# Mutating a nanobody against allophycocyanin subunit beta-18

The target is allophycocyanin subunit beta-18, a light-harvesting protein of the red alga Pyropia yezoensis. The site is a helical surface where glutamates surround a patch of isoleucines.

Target sequence: MQDAITAILNRYDLTGRYLDKTAVGQLESFFSSGLDRIKIAEIINDQATNILKEAAAQLYEEQPELLRPGGNSYTTRRYAACLRDIEYYLRYASYALVSGSTNILDQRVLNGLKDTYNSLSVPVAPTVRSIQLLQEIIEEELDLQSIKRTDIIQEPFQHLINALSEQDL

Starting nanobody (VHH, 121 residues): QVQLVESGGALVQPGGSLRLSCAASGFISILRGMRWYRQAPGKEREWVAGISRVFNYTSYEDSVKGRFTISRDDARNTVYLQMNSLKPEDTAVYYCAKLERRGGGESETYWGQGTQVTVSS

The predicted pose of the binder on its target:
Amino acid sequence: MQDAITAILNRYDLTGRYLDKTAVGQLESFFSSGLDRIKIAEIINDQATNILKEAAAQLYEEQPELLRPGGNSYTTRRYAACLRDIEYYLRYASYALVSGSTNILDQRVLNGLKDTYNSLSVPVAPTVRSIQLLQEIIEEELDLQSIKRTDIIQEPFQHLINALSEQDL
Amino acid sequence: QVQLVESGGALVQPGGSLRLSCAASGFISILRGMRWYRQAPGKEREWVAGISRVFNYTSYEDSVKGRFTISRDDARNTVYLQMNSLKPEDTAVYYCAKLERRGGGESETYWGQGTQVTVSS
Repeated sequence: MQDAITAILNRYDLTGRYLDKTAVGQLESFFSSGLDRIKIAEIINDQATNILKEAAAQLYEEQPELLRPGGNSYTTRRYAACLRDIEYYLRYASYALVSGSTNILDQRVLNGLKDTYNSLSVPVAPTVRSIQLLQEIIEEELDLQSIKRTDIIQEPFQHLINALSEQDL
Repeated sequence: QVQLVESGGALVQPGGSLRLSCAASGFISILRGMRWYRQAPGKEREWVAGISRVFNYTSYEDSVKGRFTISRDDARNTVYLQMNSLKPEDTAVYYCAKLERRGGGESETYWGQGTQVTVSS
């Protein structure tokens, strides 16, 4: 698992170089964002269940066919699996924003998800929409709290959206 | 289709109170991203208050803290602004707004038509 610091160090280790001004500047940028990353993670952690419930409620209000026969969330088991997946996206996005790297999303979320979705013929579009809703809900709260570093949360959510949008269906 | 309708604006004496309402319709996510703005004559529109549906958080512009209260009634799809201890400086058109984030940093704001609040003796 790789964070923003380790990613920089590995690049310079591979080339046998000491950290230069570019590397130091990247480290300064990451460290200067650290308090904002922690504050955002705390906001998410404090309200994780409510964020999940709101995203799911809006997804199914937009796409009620998902809850009908033939829909991907039809049955108690499928519905529970979808909520579990949405919780996974939220929780691992919170880890990624703290670490400053999307590597944990690749290793712990996306790697197994592609195989599972292909084997179950799961449509990607509702999943992508659920992740967009998570991001929208969080960004609205950050705006209300006057937290200007919304770039910190955009990277993990956009990474998930892009990766899932490239999946075969 | 998407519609925000403000009401409750009036002429009031200094020290008085008003309650503004914003009825929302045509939105899928009811009352999420709701905010109040105001625009005094010859000035830019300024944010006044906001309310979080998910986080139960309210936020206010400094000049109205302690005097104004934002609240919501989900059953009526309505957001309120209770304005107490009104001052002549509060004279403005008050706008309800709904901010919808589109992901990836994109957003769209839906505006109501506004309701006039005038504070004068």

Numbering is sequential along each chain and follows no antibody scheme. All structures and binding changes come from a model's assessment of each variant's interface, and none is measured.

## Trial 1: V54K

Binder V54, in CDR2, rests against target N50, I51, E54 and I137. For binding to the target, V54K is predicted to be very harmful. The model cannot place the variant with confidence. A long, charged lysine probably fits poorly where valine meets the two isoleucines.

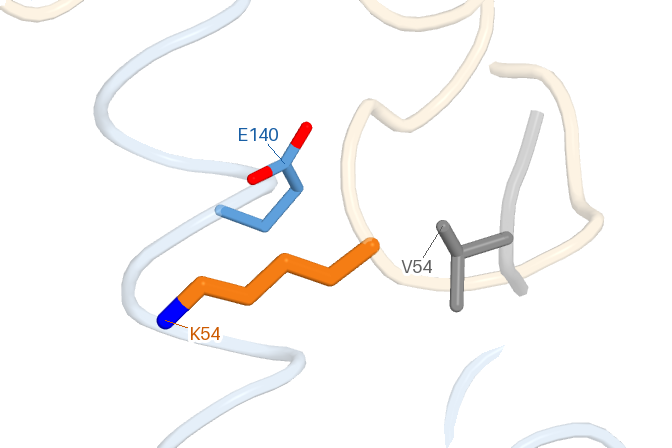
V54K near target E140, with the old binder laid onto the new pose, the old side chain gray, the new one orange and the target blue. Each close-up shows one of several predicted models, with close polar atoms joined by dashes; the discussion ignores those that don't recur across predictions.

## Trial 2: R102N

Binder R102, in CDR3, only grazes target E136. From what the model says, R102N probably diminishes binding, so the starting design remains the current lead. Asparagine makes the same marginal contact. Among several shifts elsewhere, binder R32 loses its salt bridge to target E54, but nothing at the mutated position explains the result.

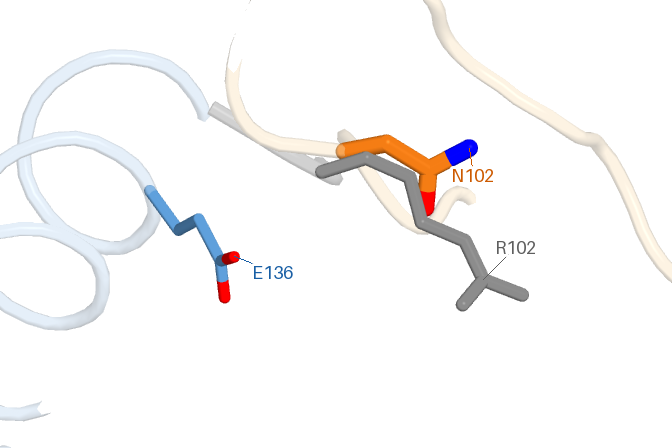
R102N beside target E136.

## Trial 3: I28Q/L99R/G103T

Binder I28, in CDR1, lies against target E61 and E62. In CDR3, L99 brushes target E140 and D143, and G103 brushes E136. If these mutations go ahead, the current lead is expected to remain by far the better binder. No reliable pose emerges, and the loss cannot be assigned to any one mutation.

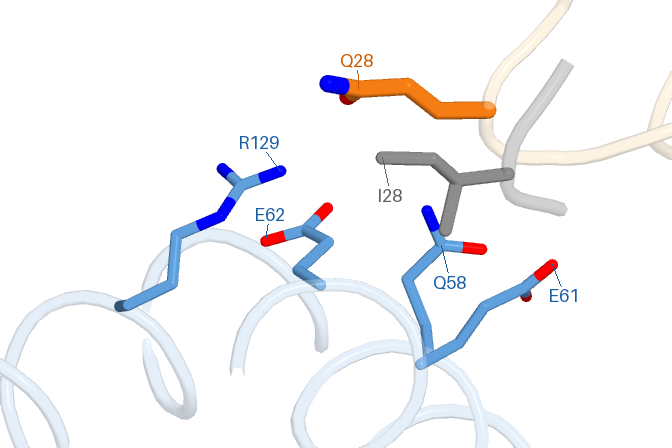
I28Q with target Q58, E61, E62 and R129.

## Trial 4: R32L

Binder R32, in CDR1, forms salt bridges with target E54, E136 and E140, hydrogen-bonds to Q58 and lies against I137. R32L is predicted to harm binding. The variant's placement is uncertain. Leucine can form neither salt bridges nor side-chain hydrogen bonds, which probably leaves this acidic cluster without a partner.

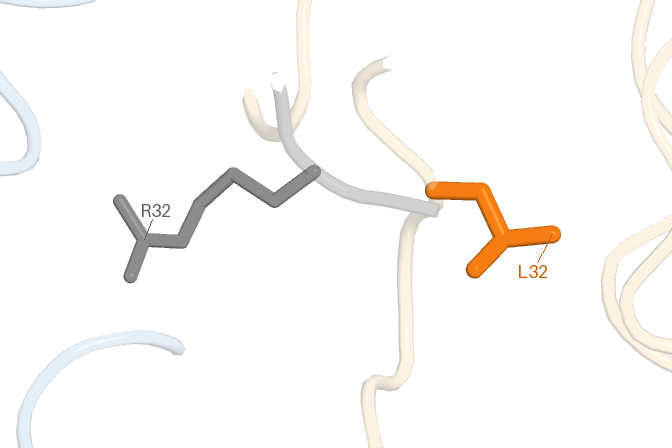
R32L, with the old binder laid onto the new pose and no target residue close enough to draw.

## Trial 5: R53N

Binder R53, in CDR2, leans on target E54 and forms a salt bridge with it. The model suggests that R53N probably weakens binding. Asparagine hydrogen-bonds to that glutamate instead, and binder R32 also loses its salt bridge to it. A neutral amide is likely a poorer partner for the carboxylate than arginine.

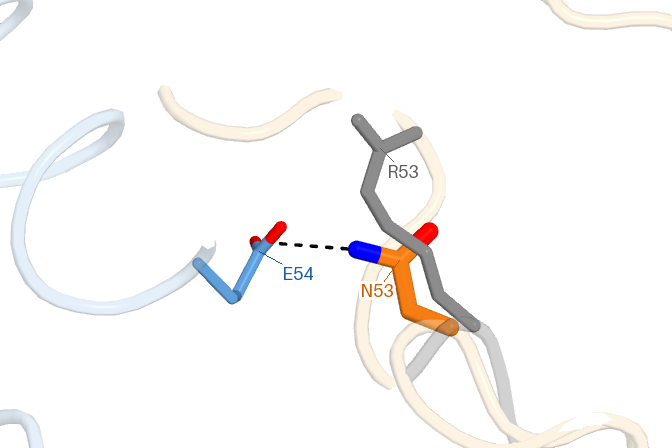
R53N beside target E54.

## Trial 6: R32Y/V54I/G105Y

Binder R32 engages the acidic cluster, V54 sits against target I51 and I137, and G105 in CDR3 skims target Q135, E139 and Q154. With all three mutated, the variant is expected to fall far short of the current lead. It has no dependable pose. Losing the arginine fits the R32L result, although added bulk at the other positions may contribute.

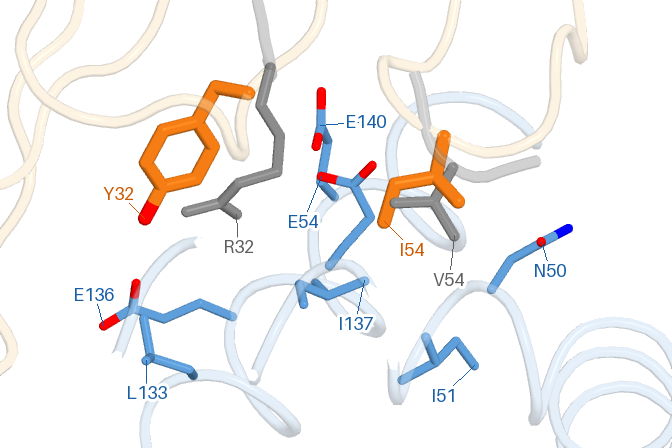
R32Y/V54I with target N50, I51, E54, E136, I137 and E140.

## Trial 7: G33V/L99D/G103A

These binder residues make only glancing contacts: G33 in CDR1 with target E140, L99 with E140 and D143, and G103 with E136. For binding, the combination is predicted to be highly beneficial, and it becomes the current lead.

Binder V33 now packs against target E140 and L144, while A103 meets target Q132 and hydrogen-bonds to E136 through its backbone. Binder D99 lies near the like charge of target D143, but neighbouring binder K98 gains a salt bridge to target E140. Replacing the glycines may fill gaps and stiffen the loops, though no mutation can be credited alone.

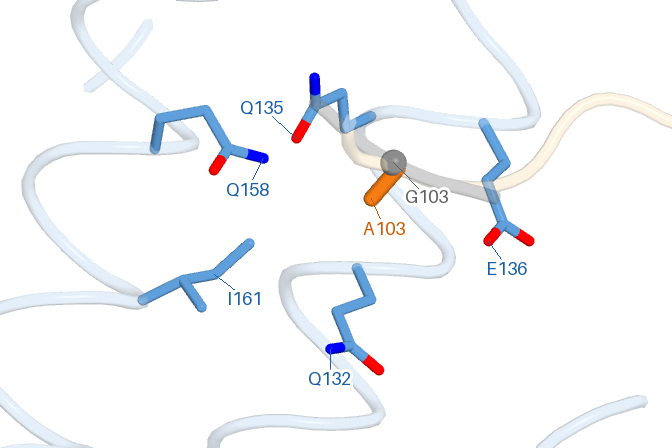
G103A with target Q132, Q135, E136, Q158 and I161.

## Trial 8: I30V/N56K/R101F

Binder I30 grazes target Q58, binder N56 has no persistent contact, and R101 in CDR3 forms a salt bridge with target D143. According to the model, these mutations likely leave binding about the same, and they are not kept. Binder V30 and K56 make no stable contact, while F101 lies against target E139, E140 and D143. This packing may offset the lost salt bridge and the contacts that binder V54 gives up.

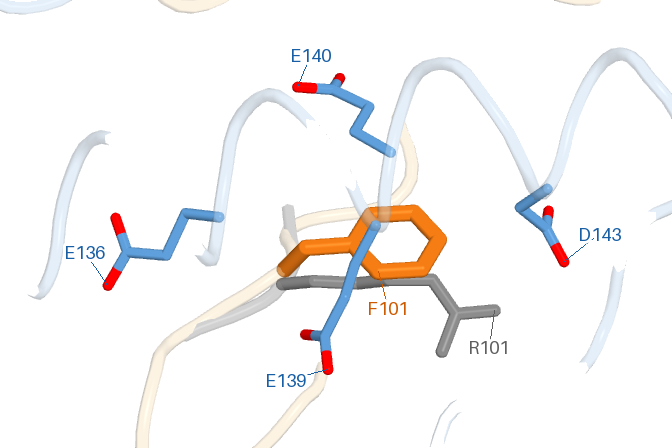
R101F with target E136, E139, E140 and D143.

## Trial 9: S52V/R53K/R101K

Binder S52, in CDR2, hydrogen-bonds to target E141, while R53 and R101 form salt bridges with target E54 and D143, respectively. If these mutations are made, the current lead is expected to stay much the better binder. The model finds no convincing pose. Both lysines preserve charge, so the lost serine hydroxyl is a plausible cause, but its effect is not isolated.

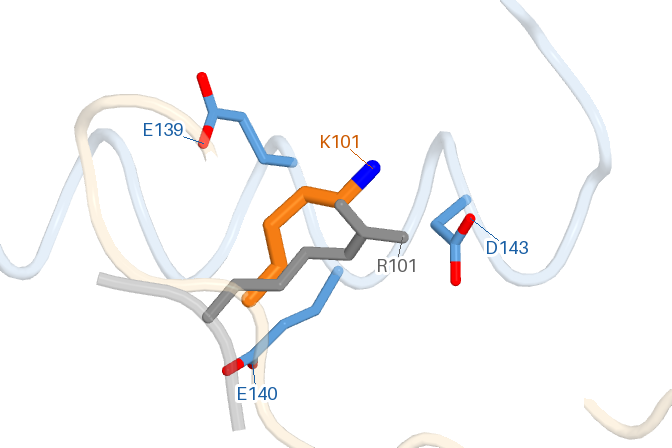
R101K with target E139, E140 and D143.

## Trial 10: Y57S

Binder Y57, in CDR2, rests on target L144 and Q145. Y57S is predicted to be slightly beneficial for binding and is carried forward. The serine hydrogen-bonds to target E141. Binder S59 gains packing and a hydrogen bond with target L144, and binder F55 reaches target I138, although some contacts elsewhere lapse. The smaller side chain may let CDR2 settle closer to the helix.

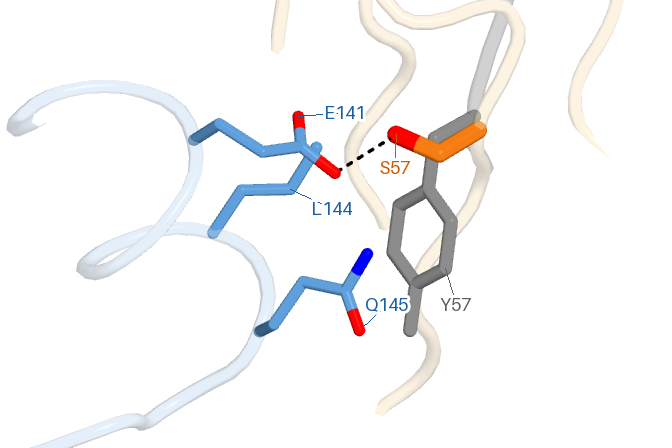
Y57S with target E141, L144 and Q145.

## Trial 11: S59L

Binder S59 touches target L144 and hydrogen-bonds to its backbone. From what the model says, S59L likely has little effect on binding, so serine stays. Leucine lies against target L144 and Q145, and this packing, with gains elsewhere, may compensate for the lost hydrogen bond.

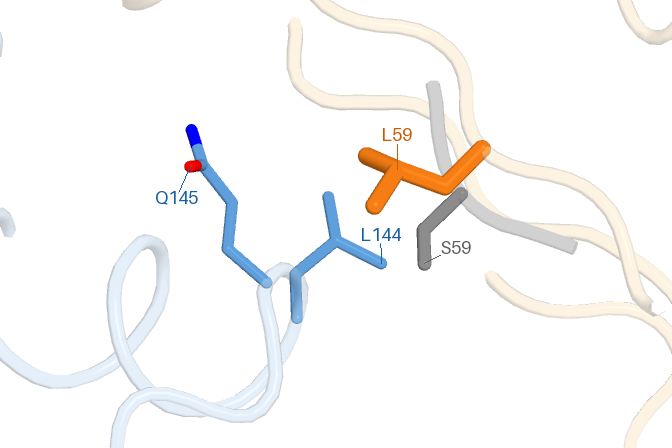
S59L with target L144 and Q145.

## Trial 12: R102N

Binder R102 still only grazes target E136. If R102N goes ahead in this background, the current lead is expected to be slightly outperformed, so the variant replaces it. Asparagine makes no lasting contact and no other contact changes, leaving the gain unexplained. The contrast with trial 2 suggests an effect that is marginal or depends on the surrounding sequence.

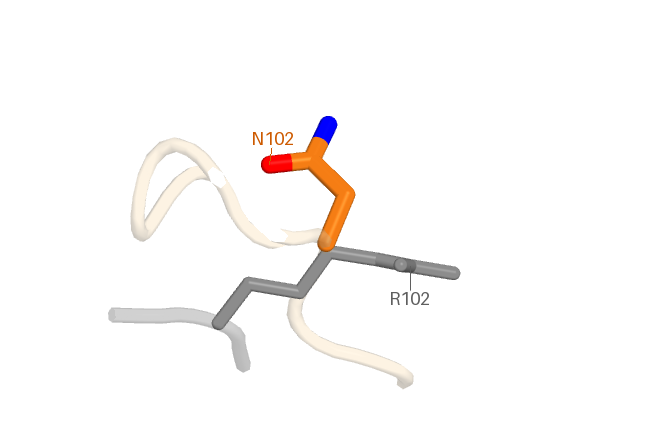
R102N, with the old binder laid onto the new pose and no target residue near enough to show.

## Trial 13: S29E/R32H/F55S

Binder S29 hydrogen-bonds to target E61, and R32 forms salt bridges with target E54 and E140. Binder F55, in CDR2, nestles among target I43, Q47, I51, I137, I138 and E141. For binding, this set is predicted to be very harmful.

Binder E29 only skims target Q58 and E61. Histidine keeps packing and hydrogen-bonds to target E54, but forms no salt bridges. Binder S55 touches target Q47 and hydrogen-bonds to E141, losing the isoleucines. Lost charge pairing and lost hydrophobic burial could both contribute.

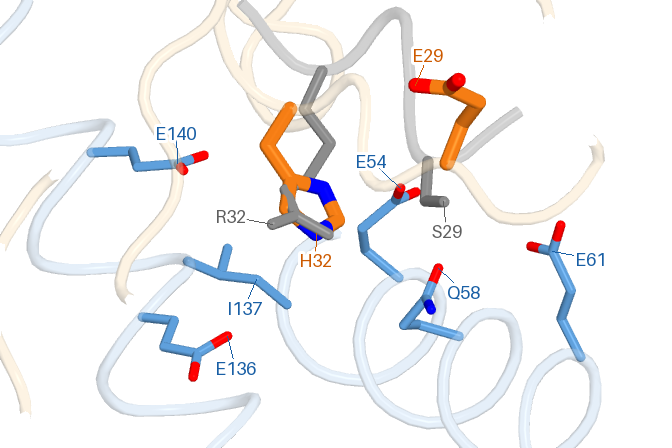
S29E/R32H with target E54, Q58, E61, E136, I137 and E140.

## Trial 14: F55Y

Binder F55 occupies the patch formed by target I43, I51, I137 and I138. The model indicates that F55Y likely diminishes binding greatly. Tyrosine hydrogen-bonds to the backbone of target I43 but loses the other isoleucines. Binder R32 also loses its salt bridge to target E54 and its hydrogen bond to Q58. Accommodating the hydroxyl probably displaces the ring and shifts the neighbouring loops.

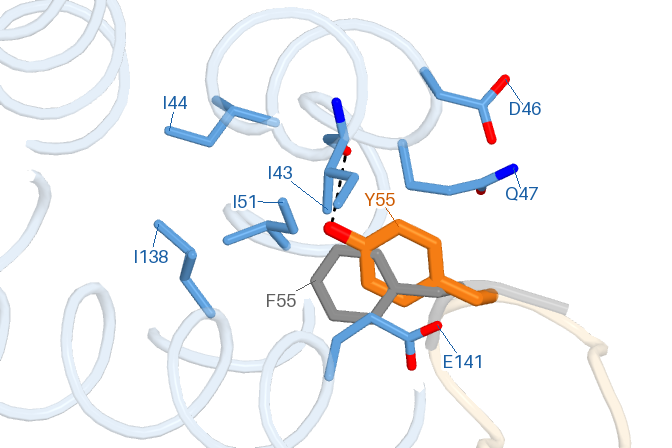
F55Y with target I43, Q47, I51, I138 and E141.

## The final design

The best design carries G33V/Y57S/L99D/R102N/G103A. It is predicted to bind far better than the starting nanobody, with moderate confidence in the modelled interface.

Final sequence: QVQLVESGGALVQPGGSLRLSCAASGFISILRVMRWYRQAPGKEREWVAGISRVFNSTSYEDSVKGRFTISRDDARNTVYLQMNSLKPEDTAVYYCAKDERNAGGESETYWGQGTQVTVSS

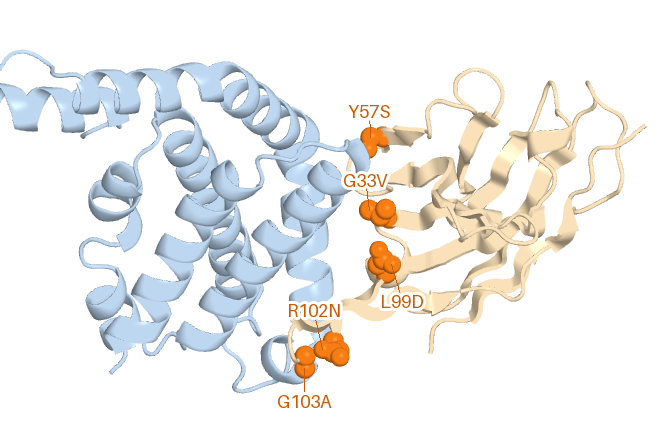
The final complex, with the target pale blue, the binder pale orange and side chains that differ from the start as orange spheres.

## What the target wants from a binder

The predictions favor a hydrophobic centre bordered by positive and hydrogen-bonding side chains. Binder F55 and V54 cover the target's isoleucine patch, which appears to suit a nonpolar ring beside a compact aliphatic residue. Binder R32 pairs with target E54 and E140, probably supported by binder R53. Serines at binder positions 52 and 57 hydrogen-bond to target E141, and binder R35, never varied, pairs with target D143.

Small nonpolar side chains at binder positions 33 and 103 are favored as a set with D99. Binder position 59 tolerates leucine, and 101 tolerates phenylalanine in the combination tried. The predictions argue against removing the arginine at binder position 32, placing lysine at 54, or adding polarity at 55, even a single hydroxyl.